Student: What surface of the target does the binder cover?

Tutor: The target is a rubredoxin-like domain-containing protein from Bacteroides. The binder, a nanobody, lies across strands, loops and a helical stretch that mix aromatic and acidic side chains. All structures and binding outcomes here come from computation, and none is measured.

Student: Here are the sequences, each numbered straight through, without an antibody numbering scheme.

Target: MKKEEHYCRICGLYIEDEPWGNDGQSPTYEICPCCGVEFGNEDFDLLSIEEYRKEWLENGANWFDKKRKPILWDVNKQLMNVSKEKV

Starting nanobody: QVQLVESGGGLVQAGGSLRLSCAASGFTFSSYVMHWYRQAPGKEREWVAAINRAGDLAHYADSVKGRFTISRDNAKNTVYLQMNSLKPEDTAVYYCNVGILGRDFIRYYYWGQGTQVTVSS

Folding the sequences together gives this model.
């Protein structure tokens, strides 16, 4: 089954190498440079996703890799990418 | 605290096999993805393999695909690396590794002391 899931399930960052593979079941185990989630770990189900996102936002939505943070970054715009994907 | 102890290394001829073990303690083992890395003399540490929490999904570096198999036993808090068709290029100290997410959202990495694998030609 093919999926084109290019967005971090937590924060909505675009990731060129699909975090969960072409089938949505083959996580890369890479770290999201924005929210710090390990693909295949804290993002494996809806409850874990919601808990991680809530905590990340409450702590200020800090970038894991600060060097990759865009200058005019808007967390609310990025989170729109999460709402575009089916749960 | 967090402790990872690798074992099973040794000297083996090219084409041979070895099975490495990593015993884990001090954290909830079944809640974390586990990784193997290796470091050859004079080289940077390189990632080898990872396995998900349930043990049913794995990812490998291209250099070891088809030859190495990572597995885990959550009841024994142990992760394994089965190494087949060994090459002299696989000679390295092998480390297991876990990244544990702190409450500060910083991921802390823990390493064992490593086990030496030497593959003779």
């Amino acid at each position: 089954m093919k999926k084109e899931e290019h967005y971090c399930r937590i924060c909505g960052l675009y990731i060129e190498d699909e975090p969960w593979g072409n089938d949505g079941q083959s996580p890369t185990y890479e770290i999201c440079p924005c929210c710090g989630v390990e693909f295949g770990n804290e993002d494996f189900d809806l409850l874990s996703i919601e808990e991680y996102r809530k905590e990340w936002l409450e702590n200020g939505a800090n970038w894991f890799d600060k060097k990759r943070k865009p200058i005019l970054w808007d967390v609310n715009k990025q989170l729109m990418n999460v709402s575009k994907e089916k749960v | 605290q967090v402790q990872l102890v690798e074992s099973g290394g040794g000297l083996v001829q090219a084409g041979g096999s070895l099975r490495l073990s990593c015993a884990a303690s001090g954290f909830t083992f079944s809640s974390y993805v586990m990784h193997w890395y290796r470091q050859a003399p004079g080289k940077e540490r390189e990632w080898v393999a990872a396995i998900n929490r349930a043990g049913d999904l794995a990812h490998y570096a291209d250099s070891v695909k088809g030859r190495f198999t990572i597995s885990r036993d959550n009841a024994k808090n142990t992760v394994y690396l089965q190494m087949n068709s060994l090459k002299p290029e696989d000679t390295a100290v092998y480390y297991c590794n876990v990244g544990i997410l702190g409450r500060d959202f910083i991921r802390y990495y823990y390493w064992g002391q490593g086990t030496q694998v030497t593959v003779s030609s």

Each step alters the template, meaning the best design so far. What does R107Y in CDR3 do?

Tutor: It is predicted to bind worse. The binder's Arg107 forms salt bridges with the target's Glu38 and Glu42, whereas the tyrosine variant has no reliable pose. Losing a positive charge beside two carboxylates is the likely cause.

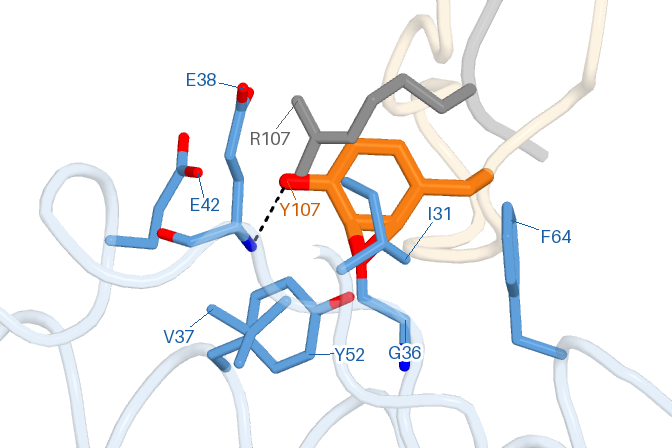
R107Y near the target's Glu38 and Glu42, with the old side chain gray, the new one orange and target residues blue. The close-ups each come from a single predicted structure, whose polar contacts are dashed; some don't hold up in repeat predictions, and the text doesn't count them.

Student: What about R53W in CDR2 with L101I in CDR3?

Tutor: The calculation disfavors the pair. Arg53 hydrogen-bonds to the target's Asn41, including its backbone, and Leu101 rests against the target's Tyr52. The variant cannot be placed with confidence. Tryptophan offers fewer hydrogen-bond donors and isoleucine branches nearer the backbone, so either could be responsible.

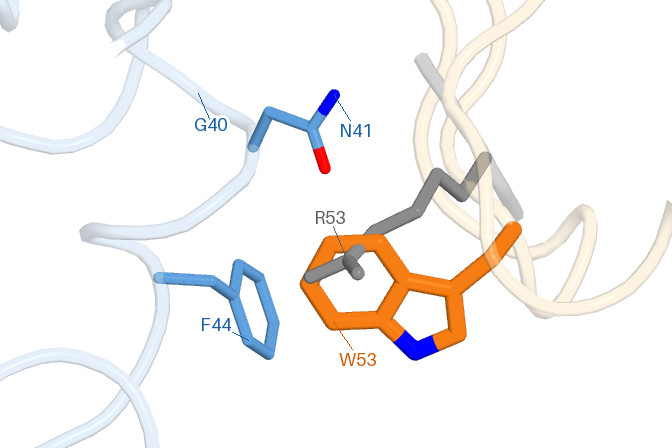
R53W beside the target's Gly40, Asn41 and Phe44.

Student: And V33S in CDR1 with D104G in CDR3?

Tutor: This variant is predicted to bind worse. Val33 sits against the target's Tyr29 and Asn41, while Asp104 has no lasting contact. No dependable pose emerges. Serine offers less nonpolar surface, but glycine could also loosen CDR3.

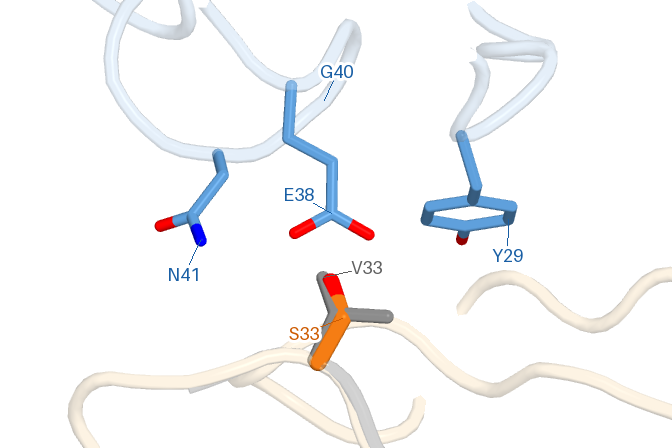
V33S overlaid on the template's pose, near the target's Tyr29 and Asn41.

Student: How does R53N fare alone?

Tutor: It is disfavored, and its placement is uncertain. Asparagine can form hydrogen bonds, but it is shorter and uncharged, so it probably cannot reproduce arginine's hold on the target's Asn41.

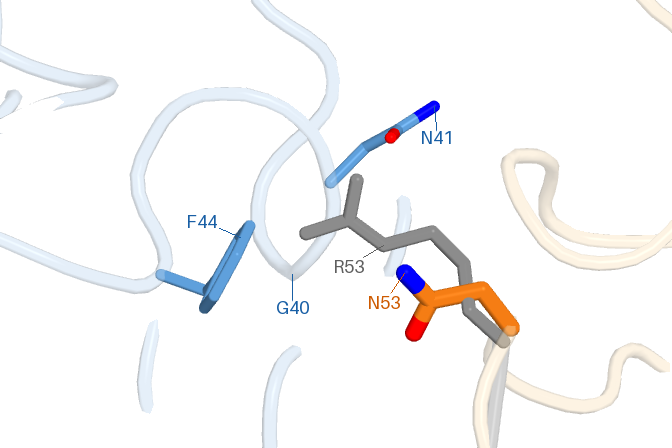
R53N overlaid on the template's pose, near the target's Asn41 and Phe44.

Student: Suppose V33A accompanies D104G.

Tutor: Predicted binding is worse, with no settled pose. Alanine stays nonpolar but may be too small to span the target's Tyr29 and Asn41 as valine does. Since D104G is present again, the effects cannot be separated.

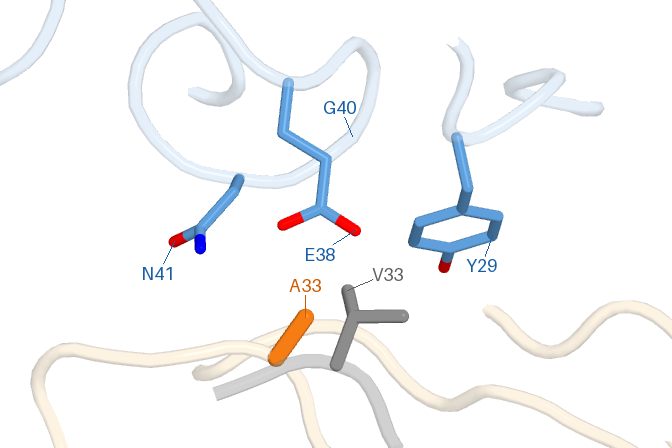
V33A beside the target's Tyr29 and Asn41.

Student: What comes of A54G in CDR2 with Y109S in CDR3?

Tutor: The pair is predicted to bind better and becomes the template. Position 54 has no regular target contact before or after, and Tyr109 only grazes the target's Ile31, a contact that serine lacks. The gains lie elsewhere: the binder's Trp47, Phe105 and Ile106 now meet the target's Tyr29, Asn59 and Phe64, respectively. Smaller side chains may let the loops settle differently, though neither replacement can be credited alone.

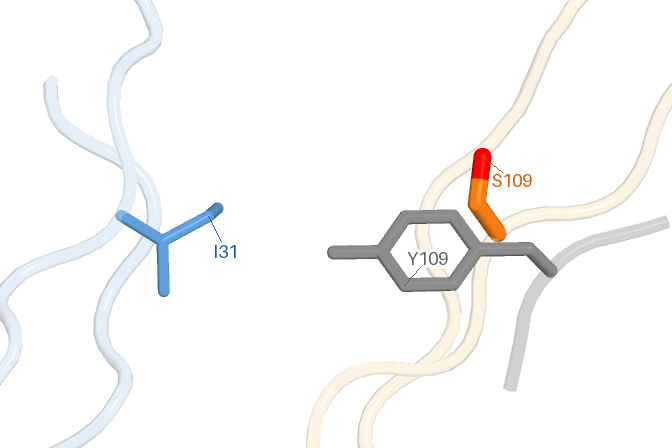
Y109S near the target's Ile31.

Student: What does N52Y in CDR2 bring?

Tutor: The calculation disfavors it. The binder's Asn52 just brushes the target's Phe44, and tyrosine lies against that ring. Aromatic packing is often useful, so the contacts do not explain this result.

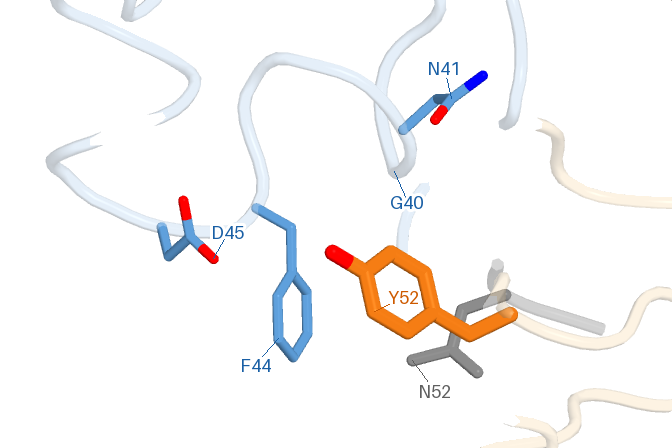
N52Y beside the target's Phe44, Gly40 and Asn41.

Student: And V33D with G99V in CDR3?

Tutor: Together they are predicted to bind far worse. In the template, Val33 contacts the target's Tyr29 and Asn41, and Gly99 lightly touches its Glu38. The variant has no trustworthy pose. Aspartate would bring negative charge near Glu38, and branched valine might crowd position 99; either may contribute.

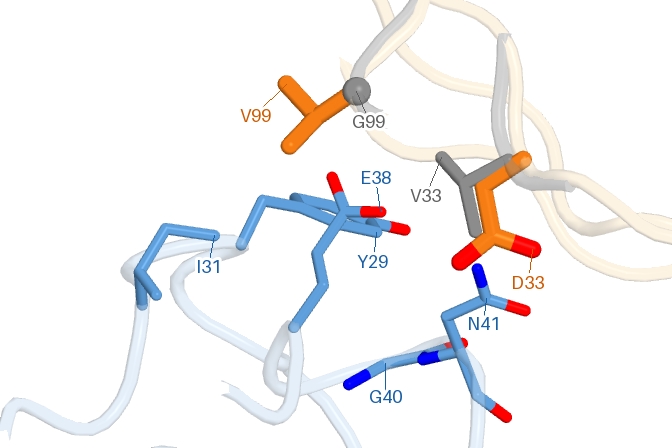
V33D and G99V overlaid on the template's pose, near the target's Tyr29, Glu38 and Asn41.

Student: What happens with L101F?

Tutor: It is strongly disfavored. Leucine nestles against the target's Tyr52, but with phenylalanine the binding arrangement is unresolved. Both are hydrophobic, which suggests that the larger, rigid ring is the wrong shape for this spot.

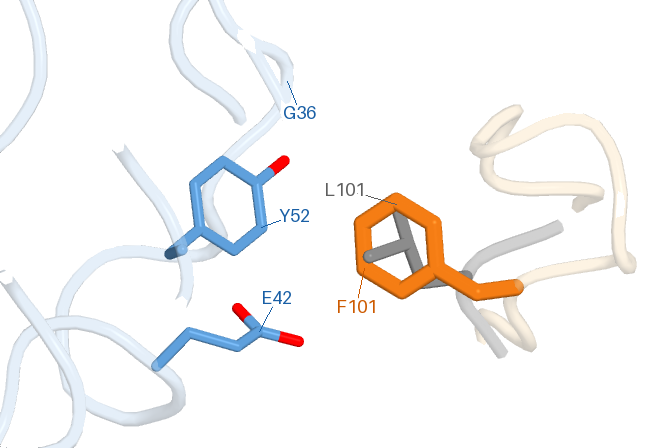
L101F beside the target's Tyr52, Gly36 and Glu42.

Student: How about A50T in CDR2 with R103H in CDR3?

Tutor: That design is predicted to bind worse. Threonine keeps alanine's contact with the target's Tyr29, and histidine, like arginine, only skims the target's Asn59. The binder's Arg107 gains a salt bridge to Glu38, but its Trp47 leaves Tyr29. Threonine's bulk might disturb the packing around that ring, though its effect is not isolated.

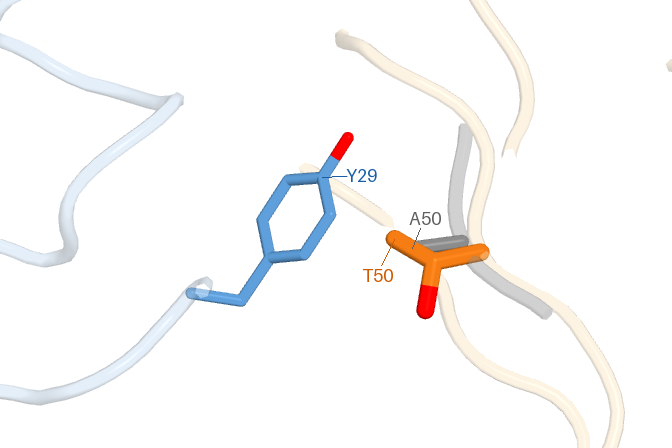
A50T beside the target's Tyr29.

Student: What if V33P is paired with D104G?

Tutor: Predicted binding is far worse, and no convincing pose appears. Val33 lies against the target's Tyr29 and Asn41, and in this template Asp104 grazes the target's Asn59. Proline removes a backbone hydrogen-bond donor and may distort CDR1, but the glycine remains a possible cause too.

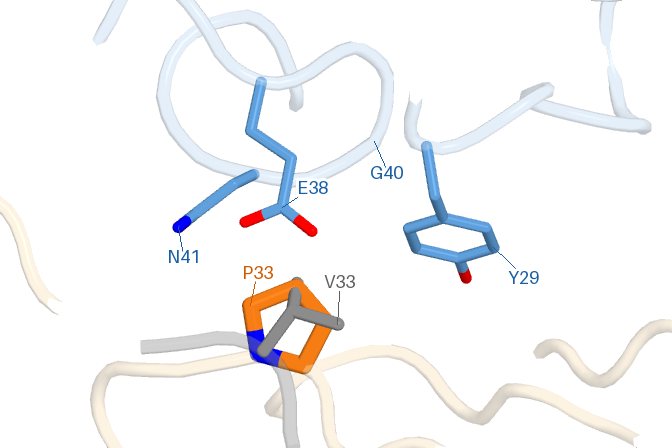
V33P beside the target's Tyr29 and Asn41.

Student: Where does Y32H in CDR1 lead?

Tutor: It is disfavored. Tyr32 lightly touches the target's Asn41 and Glu42, while the smaller histidine keeps no steady contact. The binder's Arg107 again gains a salt bridge with Glu38, so that bridge does not guarantee a better prediction. Tyrosine may help support the edge of the interface.

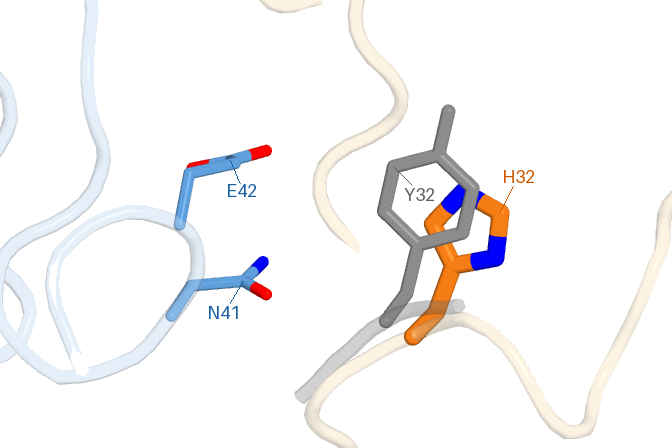
Y32H near the target's Asn41 and Glu42.

Student: And L101F together with I106R in CDR3?

Tutor: The combination is predicted to bind far worse. Leu101 and Ile106 make hydrophobic contacts with the target's Tyr52 and Phe64, respectively, and the variant cannot be positioned reliably. L101F is strongly disfavored by itself, so this says little about arginine at 106.

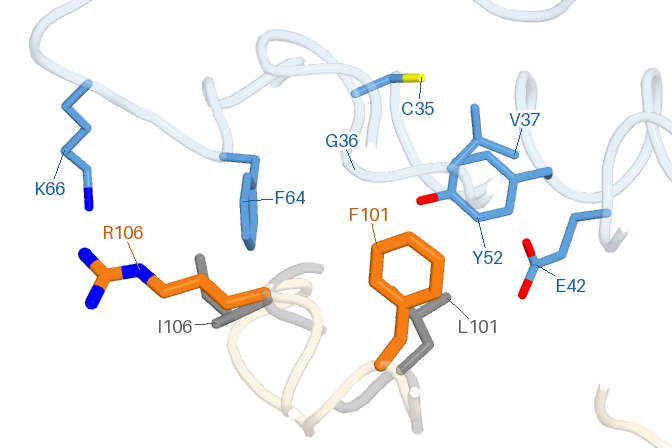
L101F and I106R overlaid on the template's pose, near the target's Tyr52 and Phe64.

Student: What about R53N with L101S?

Tutor: The calculation strongly disfavors them, leaving the pose in doubt. They replace both the arginine that hydrogen-bonds to the target's Asn41 and the leucine against its Tyr52. R53N alone is disfavored on the starting design, and small, polar serine plausibly adds a loss of packing.

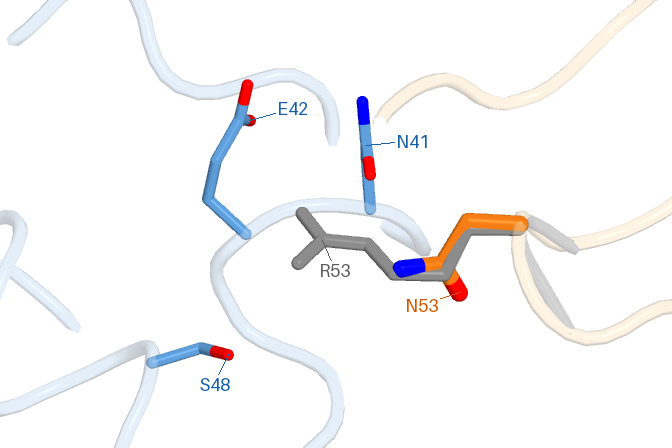
R53N overlaid on the template's pose, near the target's Asn41 and Glu42.

Student: How do L57S in CDR2 and I106M fare?

Tutor: They are predicted to bind worse. Leu57 rests on the target's Phe44 in this template, whereas serine merely brushes its Tyr29. Methionine preserves isoleucine's contact with the target's Phe64. The lost leucine packing is the more visible explanation, although flexible methionine may also cost something.

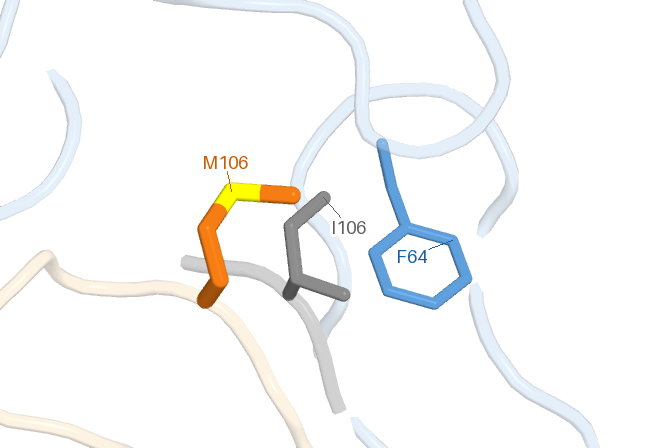
I106M beside the target's Phe64.

Student: What follows from H35S, at the end of CDR1, with R103N?

Tutor: Binding is predicted to be far worse. The binder's His35 both lies against the target's Tyr29 and hydrogen-bonds to its Glu38, while Arg103 only grazes the target's Asn59. The variant finds no clear pose. Serine is probably too short for histidine's two jobs, though R103N may share the blame.

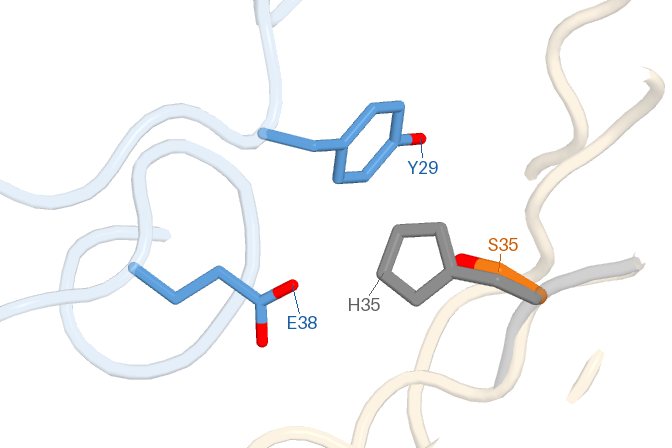
H35S overlaid on the template's pose, near the target's Tyr29 and Glu38.

Student: And G99H?

Tutor: The calculation favors it, and it joins A54G and Y109S in the template. Glycine scarcely reaches the target's Glu38, while histidine packs against both Glu38 and Ile31. The binder's Ser31 also gains a backbone hydrogen bond to Asn41, and its Arg107 now contacts Phe64. A flat, polar ring seems to fill spare room between a hydrophobic and an acidic neighbor.

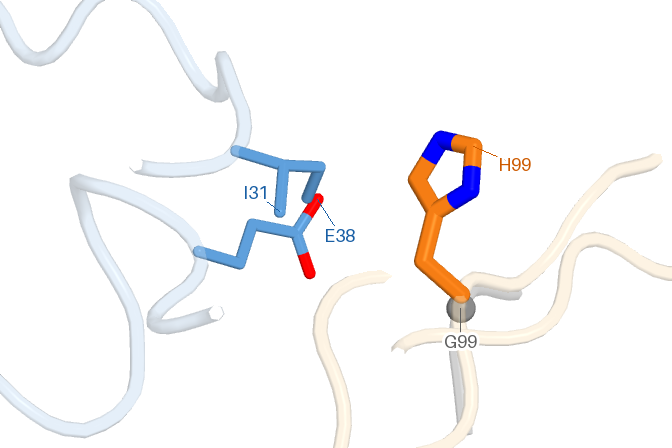
G99H beside the target's Ile31 and Glu38.

Student: What does N52I do?

Tutor: Predicted binding is about the same, so the template stays. The binder's Asn52 now lightly touches the target's Gly40, and isoleucine leans on its Phe44 instead. As with tyrosine here, reaching Phe44 brings no predicted gain.

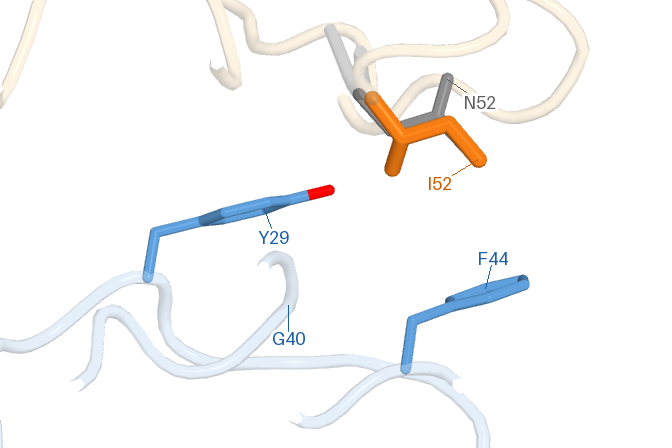
N52I near the target's Tyr29, Gly40 and Phe44.

Student: Which design comes out best overall?

Tutor: The one carrying A54G, G99H and Y109S. It is predicted to bind far better than the start, with moderate confidence in the modelled interface.

Its sequence is: QVQLVESGGGLVQAGGSLRLSCAASGFTFSSYVMHWYRQAPGKEREWVAAINRGGDLAHYADSVKGRFTISRDNAKNTVYLQMNSLKPEDTAVYYCNVHILGRDFIRYSYWGQGTQVTVSS

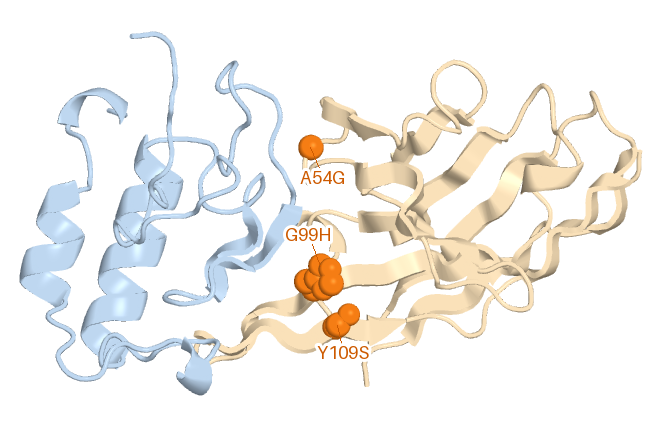
The whole final complex, with the target pale blue, the binder pale orange and side chains that differ from the start as orange spheres.

Student: So what does this target want from a binder?

Tutor: The predictions favor close packing on its aromatic residues, with polar partners for its acids and Asn41. The binder's Val33, His35, Ala50 and His59 surround the target's Tyr29, with His35 also hydrogen-bonding to Glu38. The target's Asn41 takes hydrogen bonds from the long side chain of Arg53 and the backbone of Ser31.

In CDR3, they favor histidine at 99 against the target's Ile31 and Glu38, and leucine at 101 against its Tyr52. Positively charged Arg107 pairs with the target's Glu42 and hydrogen-bonds to its Gly36 backbone. Hydrophobic Ile106 meets the target's Phe64, and aromatic Phe105 covers its Tyr52, Glu55, Trp56 and Asn59, although no step tests an alternative at 105. Small residues at 54 and 109 are favored as a pair.

The predictions argue against phenylalanine at 101, asparagine at 53, histidine at 32, and tyrosine at binder positions 52 or 107. Replacing Val33, His35 or Leu57 also looks risky, though that evidence comes only from paired replacements. They favor filling the space at 99 while preserving the existing contacts, and give no reward for simply adding packing from position 52.